Target, a DUF7684 family protein from Mucilaginibacter: MEELGVINNRKLSYQKYATDINWEQAPPNSNWVAVVVVNDSNRSVLRELSNKLINSNACYVCCAGLQSELLHDMIDDEIVFREVDIENSHLPPFDIITTWDTNIDDALWYAVFTAKHDTEIIDVVVCSDTTNLDIEERVRILKEPIK

Starting design, a 72-residue minibinder: SGIYRFMRKIIRFILRFLPLSEEEEIEFKRKMREILEEVRELEDRGELTEKNKERLMRIFLEYVKEFLRRVQ

This is the structural model for those sequences.
């Protein structure tokens, strides 16, 4: 996991392509936000992402990119299936909040500055289905003063 | 799909905010699993038509209405 610095008292990290992520090395089991950039509509990949995010206890998932609404819906669907014990029973001890935005920079800004949960968010982890997100430039833009 | 979003909101409300007995919770979960599995199966086969969505929504709402009548 690549560290990107601290903004708004939240530690930003970047992980390579989501299907290879070892969430055991991600932020603590609570109080972390995922920014998940997805442009591919491959449902098996999106289902794997949904399961990994829920199993790793993300408290907030900011879906971003062209398929952000699809991933958002799939995460919410999986949560309800687990609530009725269809596939597995793991759910974190809090509500997982999900959002979507096709604009990656807007989603990232939201995760860093706007997203709020019952407990203080201390980590933001960015992951992407693209290998060249230019994440360092997007983080630099976040650091610029708001006019 | 939109059918999941609507059903999910009602299922979450009932399971998280109503004081259900263990027997009521088990009954509700079993019925919800049955309905949601059929929606998923139809969707996987490409058969989640507007007609099928309407039928499943009607089944869902009729059950929820009767379930709520039976519980406090």
């Amino acid at each position: 996991m690549e560290e990107l610095g601290v903004i708004n008292n939240r530690k930003l990290s970047y992980q390579k392509y989501a299907t290879d992520i070892n969430w055991e090395q991600a932020p603590p089991n609570s109080n972390w936000v995922a920014v998940v950039v997805v442009n591919d509509s491959n449902r098996s990949v999106l289902r794997e992402l949904s399961n990994k995010l829920i199993n790793s206890n993300a408290c907030y998932v900011c879906c971003a990119g062209l398929q952000s609404e699809l991933l958002h819906d799939m995460i919410d669907d999986e949560i309800v299936f687990r609530e009725v014990d269809i596939e597995n029973s793991h759910l974190p001890p809090f509500d997982i909040i999900t959002t979507w935005d096709t604009n990656i920079d807007d989603a990232l800004w939201y995760a860093v500055f706007t997203a709020k949960h019952d407990t203080e968010i201390i980590d933001v982890v960015v992951c992407s289905d693209t290998t060249n997100l230019d994440i360092e430039e997007r983080v630099r833009i976040l650091k610029e003063p708001i006019k | 799909s939109g059918i999941y979003r609507f059903m999910r909101k009602i299922i979450r409300f009932i399971l998280r905010f109503l004081p259900l007995s263990e027997e009521e919770e088990i009954e509700f979960k079993r019925k919800m699993r049955e309905i949601l599995e059929e929606v998923r199966e139809l969707e996987d086969r490409g058969e989640l038509t507007e007609k099928n969505k309407e039928r499943l929504m009607r089944i869902f709402l009729e059950y929820v209405k009767e379930f709520l009548r039976r519980v406090q």

The target site is largely helical, with acidic residues (Glu69, Asp73, Asp76, Asp77, Glu78, Glu83, Asp95) beside a nonpolar patch (Val80, Phe81, Val84, Ile86). Binder helix 1 offers arginines to the acids, while helix 2 lies along the patch. All complexes here are modeled, so structures and binding outcomes alike are predictions, not measurements. Each step alters the binder, starting from the best design so far, and only improvements are carried forward.

Problem: What does arginine 33 to alanine do in helix 2?

Solution: The ranking is essentially unchanged. Arg33 only grazes target Val84 and Asp85, and alanine rests against target Ile86, so the long side chain seems dispensable.

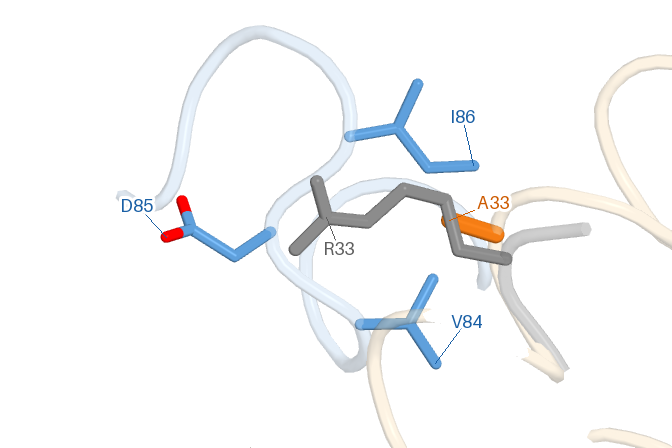
Arginine 33 to alanine, with the old side chain gray, the new one orange, and target Val84, Asp85 and Ile86 blue. Throughout, dashed lines are the polar contacts of just the one model drawn; the text follows the consensus of the predictions, so the two can differ.

Problem: How does arginine 16 to phenylalanine fare in helix 1?

Solution: It ranks about the same. Salt bridges to target Glu83 and Asp95 vanish, and the ring finds no lasting partner. Binder Arg8 gains a bridge to Glu83, which may compensate.

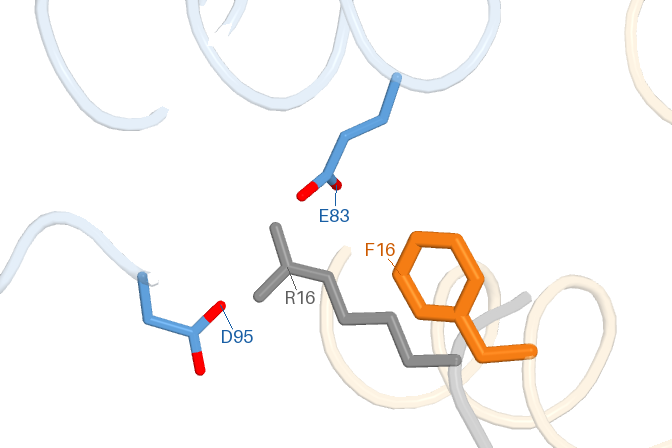
Arginine 16 to phenylalanine, with target Glu83 and Asp95.

Problem: What if helix 2 takes both arginine 33 to histidine and leucine 36 to isoleucine?

Solution: The pair ranks lower. His33 meets target Phe81 and Val84, while Ile36 keeps leucine's contact with Phe81 and adds target Val80 and Val84. These gains do not explain the decline, and neither substitution can be blamed alone.

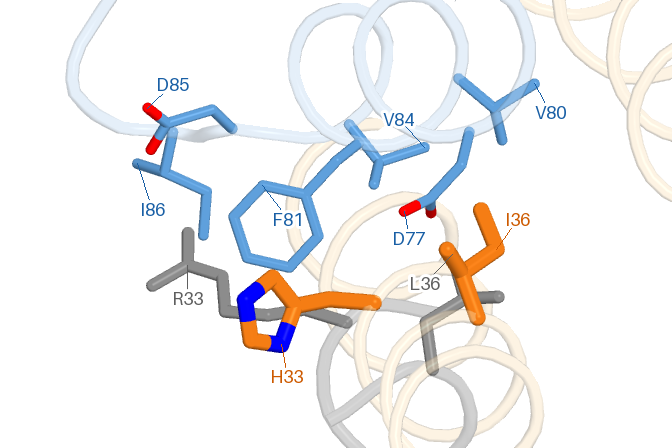
Arginine 33 to histidine and leucine 36 to isoleucine, near target Val80, Phe81 and Val84.

Problem: What follows from leucine 36 to glutamine?

Solution: It is predicted to destabilize the complex. Leu36 lies against target Phe81, whereas the variant cannot be placed reliably. A polar amide probably suits that aromatic surface poorly.

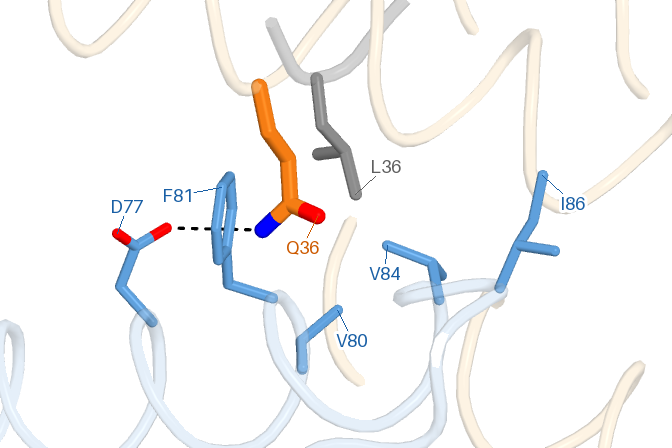
Leucine 36 to glutamine, near target Val80, Phe81 and Val84.

Problem: How does arginine 40 to alanine fare in helix 2?

Solution: The calculation disfavors it. Arg40 pairs with target Glu78 and leans on Phe81, despite the like charge of target Arg47 nearby. Alanine has neither charge nor reach, which may be why the binding pose becomes uncertain.

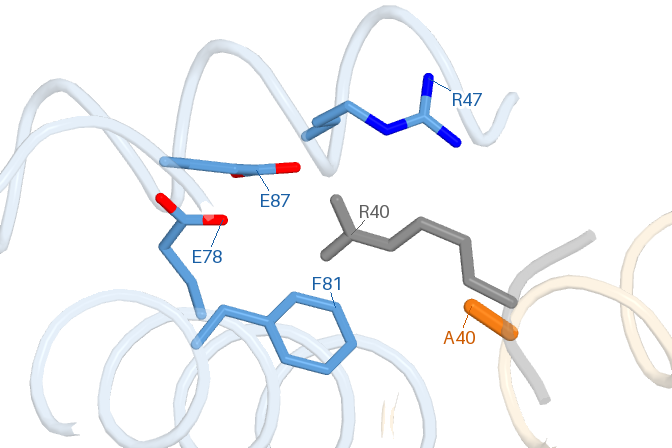
Arginine 40 to alanine, with target Arg47, Glu78 and Phe81.

Problem: And arginine 40 to tyrosine?

Solution: This also underperforms in silico, with no dependable pose. Tyrosine supplies bulk but cannot form the salt bridge to target Glu78, suggesting that size alone is insufficient.

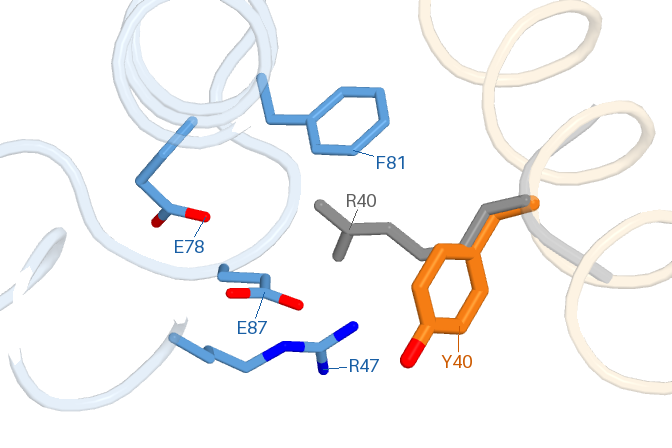
Arginine 40 to tyrosine, laid onto the earlier design's pose, with target Arg47, Glu78 and Phe81.

Problem: What does arginine 16 to lysine do in helix 1?

Solution: Predicted binding holds steady. Lysine keeps the salt bridge to target Asp95 and drops the one to Glu83. Together with the phenylalanine result, this suggests a tolerant position.

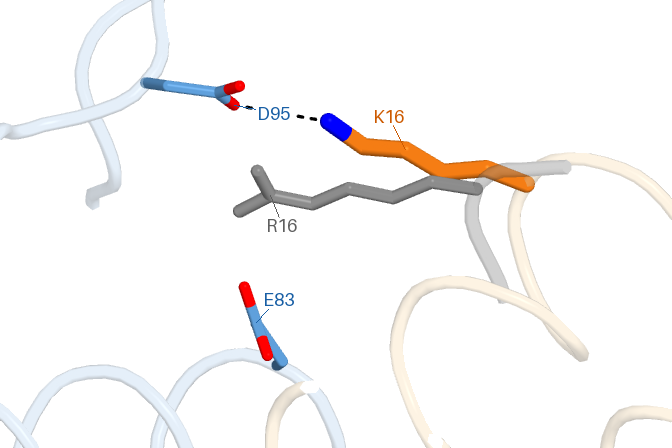
Arginine 16 to lysine, with target Glu83 and Asp95.

Problem: What if glutamate 37 to leucine accompanies arginine 40 to lysine in helix 2?

Solution: The pair ranks about level with the best design so far. Glu37 has no stable partner, but Leu37 reaches target Ile86. Lys40 trades target Glu78 and Phe81 for a salt bridge to Glu87, and binder Met32 and Leu36 lose their hold on the nonpolar patch. Gains and losses may cancel.

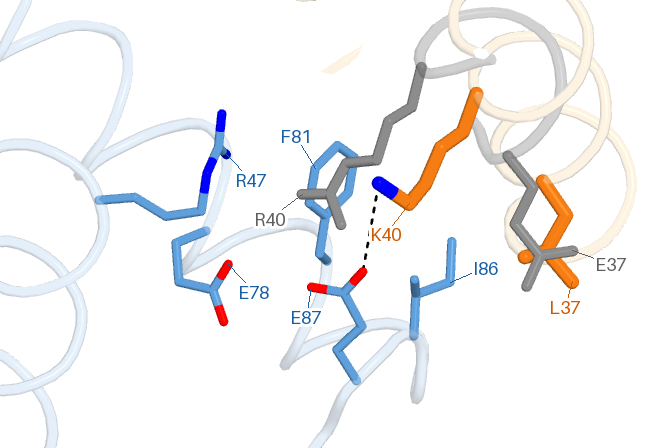
Glutamate 37 to leucine and arginine 40 to lysine, with target Glu78, Phe81, Ile86 and Glu87.

Problem: What comes of lysine 29 to glutamate in helix 2?

Solution: It is predicted to weaken binding greatly. Lys29 rests on target Val84, and the variant has no trustworthy pose. Although Lys29 makes no salt bridge, a negative charge here is plausibly repelled by the acidic site.

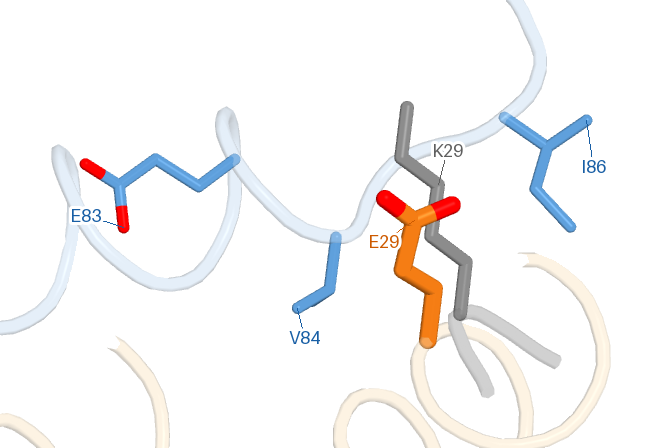
Lysine 29 to glutamate, with target Glu83, Val84 and Ile86.

Problem: How does leucine 15 to isoleucine fare in helix 1?

Solution: The calculation shows no clear preference. Leucine's contact with target Glu83 fades, while binder Tyr4 and Arg8 gain hydrogen bonds to target Asp77 and the Ile96 backbone, respectively, perhaps offsetting the loss.

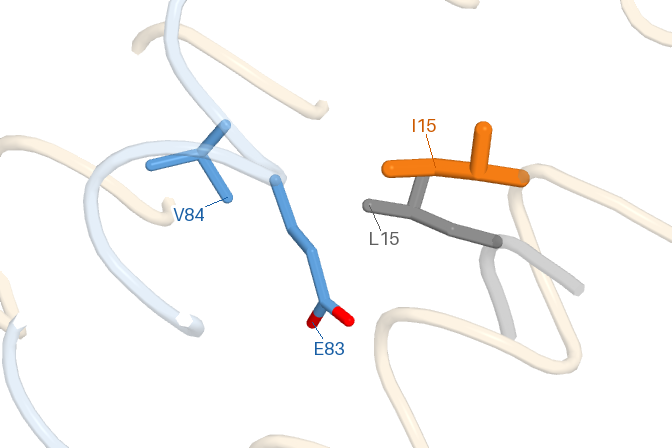
Leucine 15 to isoleucine, with target Glu83 and Val84.

Problem: What does arginine 40 to lysine do alone?

Solution: It ranks lower. Lysine again bridges to target Glu87 instead of engaging Glu78 and Phe81, so positive charge alone seems insufficient. This step suggests that Leu37 offset the cost in the earlier pair.

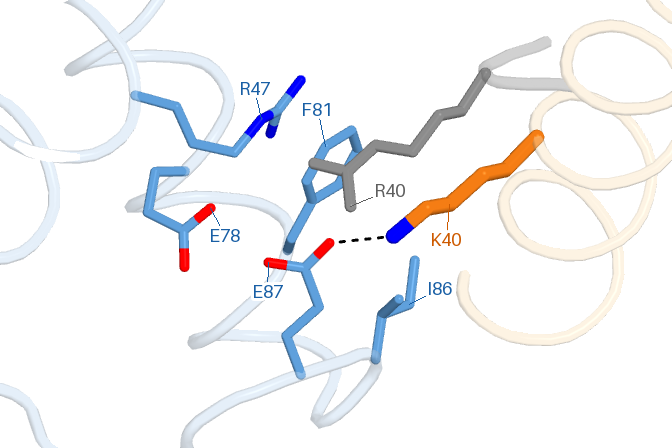
Arginine 40 to lysine, with target Glu78, Phe81 and Glu87.

Problem: What follows from tyrosine 4 to methionine in helix 1?

Solution: It is predicted to stabilize the complex and is carried forward. Both side chains lie against target Asp77, and binder Arg12 loses its packing against target Glu83. Flexible methionine may fit more easily, but the contacts do not explain the gain.

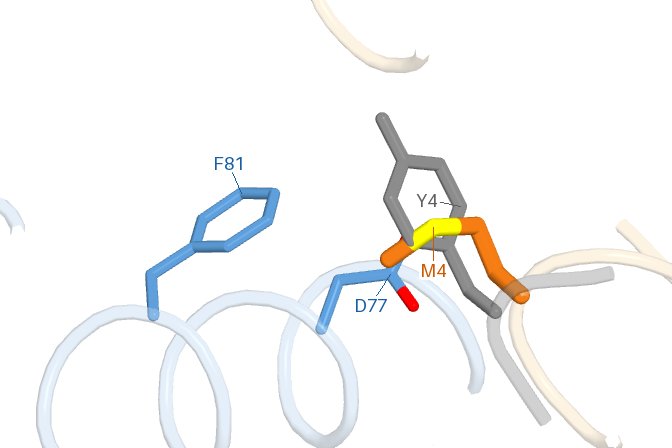
Tyrosine 4 to methionine, with target Asp77 and Phe81.

Problem: How does methionine 32 to phenylalanine fare in helix 2?

Solution: It underperforms the best design so far in silico. Met32 sits against target Val84, which phenylalanine only brushes. The rigid ring may be unable to follow methionine's path.

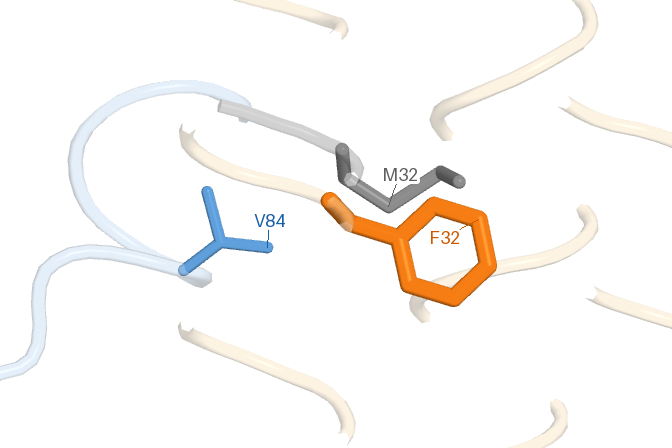
Methionine 32 to phenylalanine, with target Val84.

Problem: What does arginine 8 to methionine do in helix 1?

Solution: The calculation strongly disfavors it. Arg8 lies across target Val80 and forms salt bridges with acids including Asp76 and Asp77. The variant cannot be positioned with confidence, probably because uncharged methionine cannot replace those bridges.

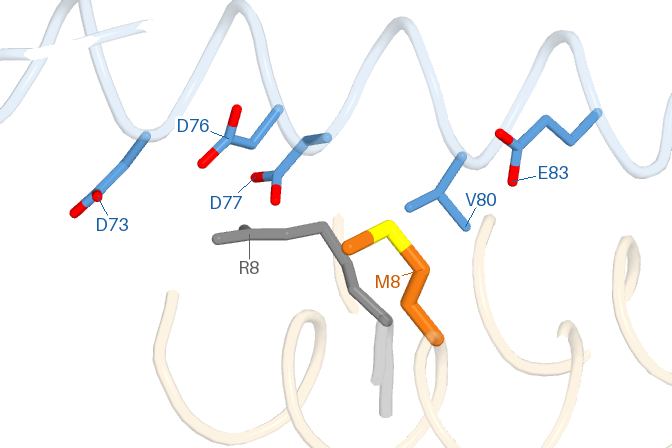
Arginine 8 to methionine, with target Asp73, Asp76, Asp77 and Val80.

Problem: What comes of glutamate 37 to glutamine in helix 2?

Solution: It is predicted to strengthen binding and joins Met4 in the best design so far. Glu37 by now touches target Ile86, whereas Gln37 skims target Phe81, and binder Arg33 settles against that ring. Removing a negative charge near an acidic surface may be what helps.

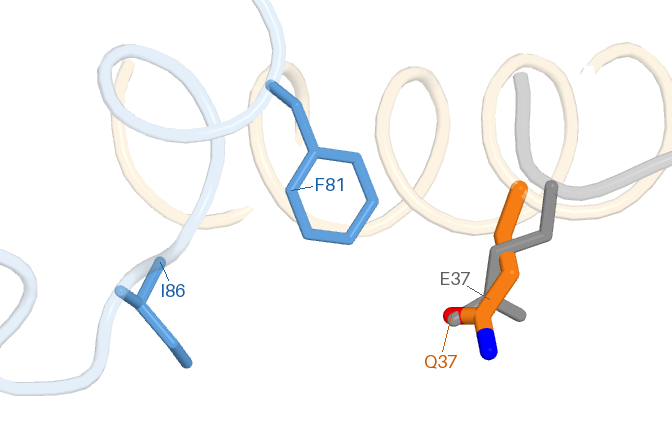
Glutamate 37 to glutamine, with target Phe81 and Ile86.

Problem: How does arginine 8 to histidine fare?

Solution: It ranks lower. Histidine keeps contact with target Val80 but loses the salt bridges to Asp73, Asp76 and Asp77. It is shorter and mostly neutral, so, as with methionine, missing charge is a likely cause.

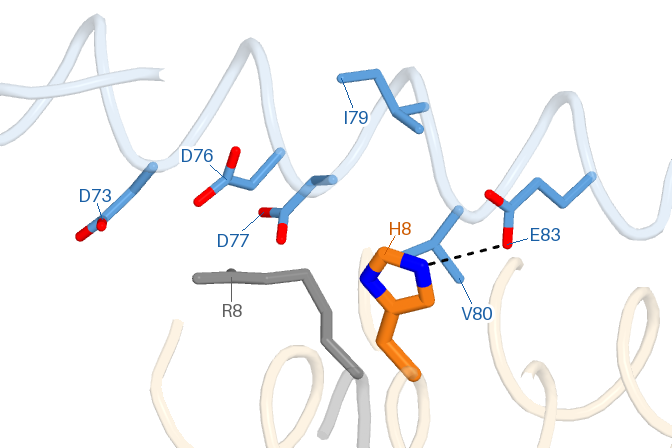
Arginine 8 to histidine, with target Asp73, Asp76, Asp77 and Val80.

Problem: What if helix 2 takes both arginine 30 to leucine and arginine 33 to glycine?

Solution: The pair outperforms the best design so far in silico, and both are kept. Leu30 preserves arginine's contact with target Ile86. Gly33 gives up target Phe81 and a salt bridge to Asp85, while binder Leu36 regains Phe81. A better nonpolar fit is plausible, but neither substitution can take sole credit.

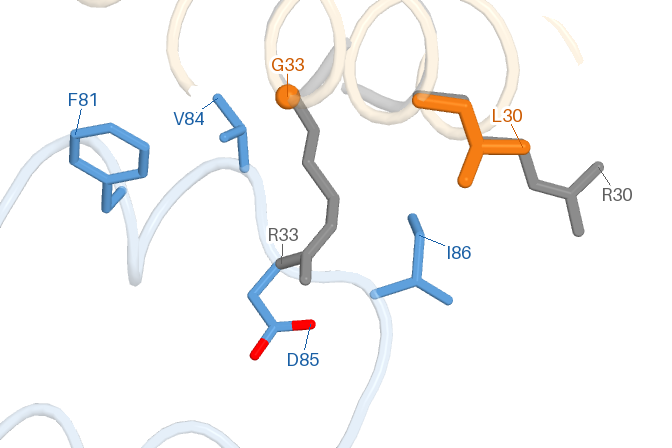
Arginine 30 to leucine and arginine 33 to glycine, with target Phe81, Val84, Asp85 and Ile86.

Problem: What does arginine 5 to glutamine do in helix 1?

Solution: It is predicted to weaken binding. Salt bridges to target Glu69 and Asp73 give way to simple contact with Asp76, and binder Arg8 also loses its bridge to Asp73. New contacts elsewhere apparently cannot make up for the lost charge pairing.

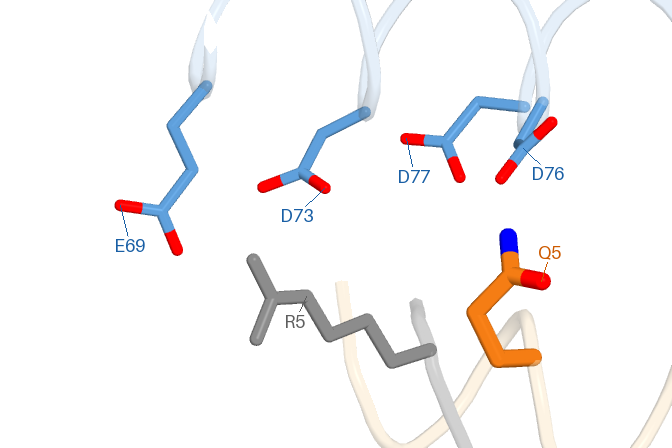
Arginine 5 to glutamine, with target Glu69, Asp73 and Asp76.

Problem: How does glutamate 62 to aspartate fare in helix 3?

Solution: The ranking stays about level. Neither residue engages the target consistently, and the charge is preserved, so the interface is probably little affected.

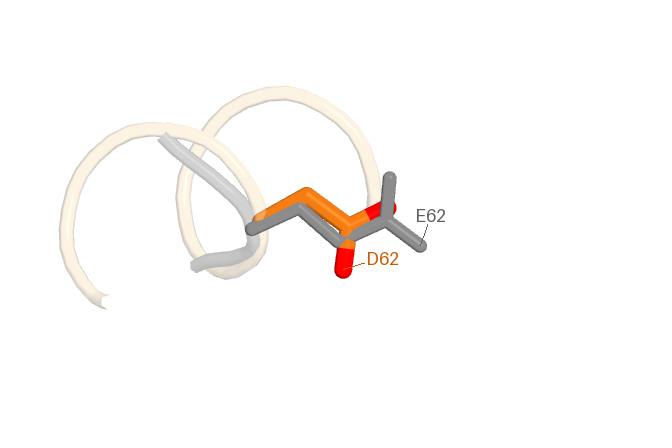
Glutamate 62 to aspartate, with no target residue close enough to draw.

The best design overall ranks far higher than the start and carries tyrosine 4 to methionine, arginine 30 to leucine, arginine 33 to glycine and glutamate 37 to glutamine. Its interface is predicted with confidence.

Final sequence: SGIMRFMRKIIRFILRFLPLSEEEEIEFKLKMGEILQEVRELEDRGELTEKNKERLMRIFLEYVKEFLRRVQ

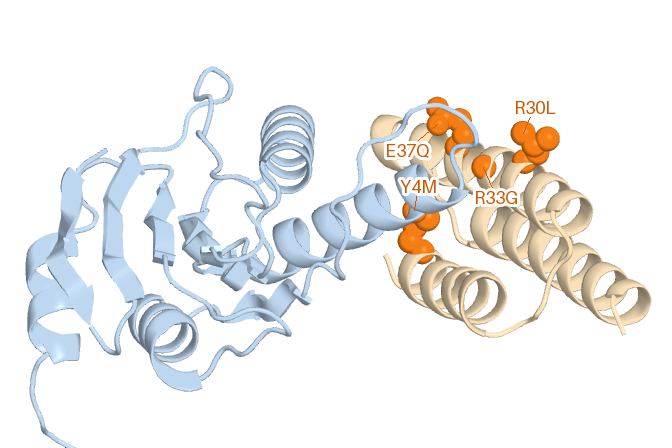
The final complex, with the target pale blue, the binder pale orange and side chains that differ from the start as orange spheres.

The predictions favor a binder that meets the target's acids with arginines: binder Arg5 against Glu69 and Asp73, Arg8 against Asp73, Asp76 and Asp77, and Arg40 against Glu78 and neighboring Phe81. In the final model, binder Arg12 also pairs with target Glu83, and binder Glu43 and Asp44 with target Arg43, though these positions are untested. Binder positions 15 and 16 tolerate the changes tried, and methionine is preferred to tyrosine at 4.

Over the target's nonpolar patch, the predictions favor aliphatic or flexible side chains: binder Leu36 on Phe81, Met32 and Lys29 on Val84, and Leu30, introduced together with Gly33, on Ile86. Neutral glutamine is preferred to glutamate at 37. They disfavor removing the charge at binder position 5 or 8, reversing it at 29, replacing Arg40 alone, even with lysine, and placing an aromatic ring at 32 or a polar amide at 36.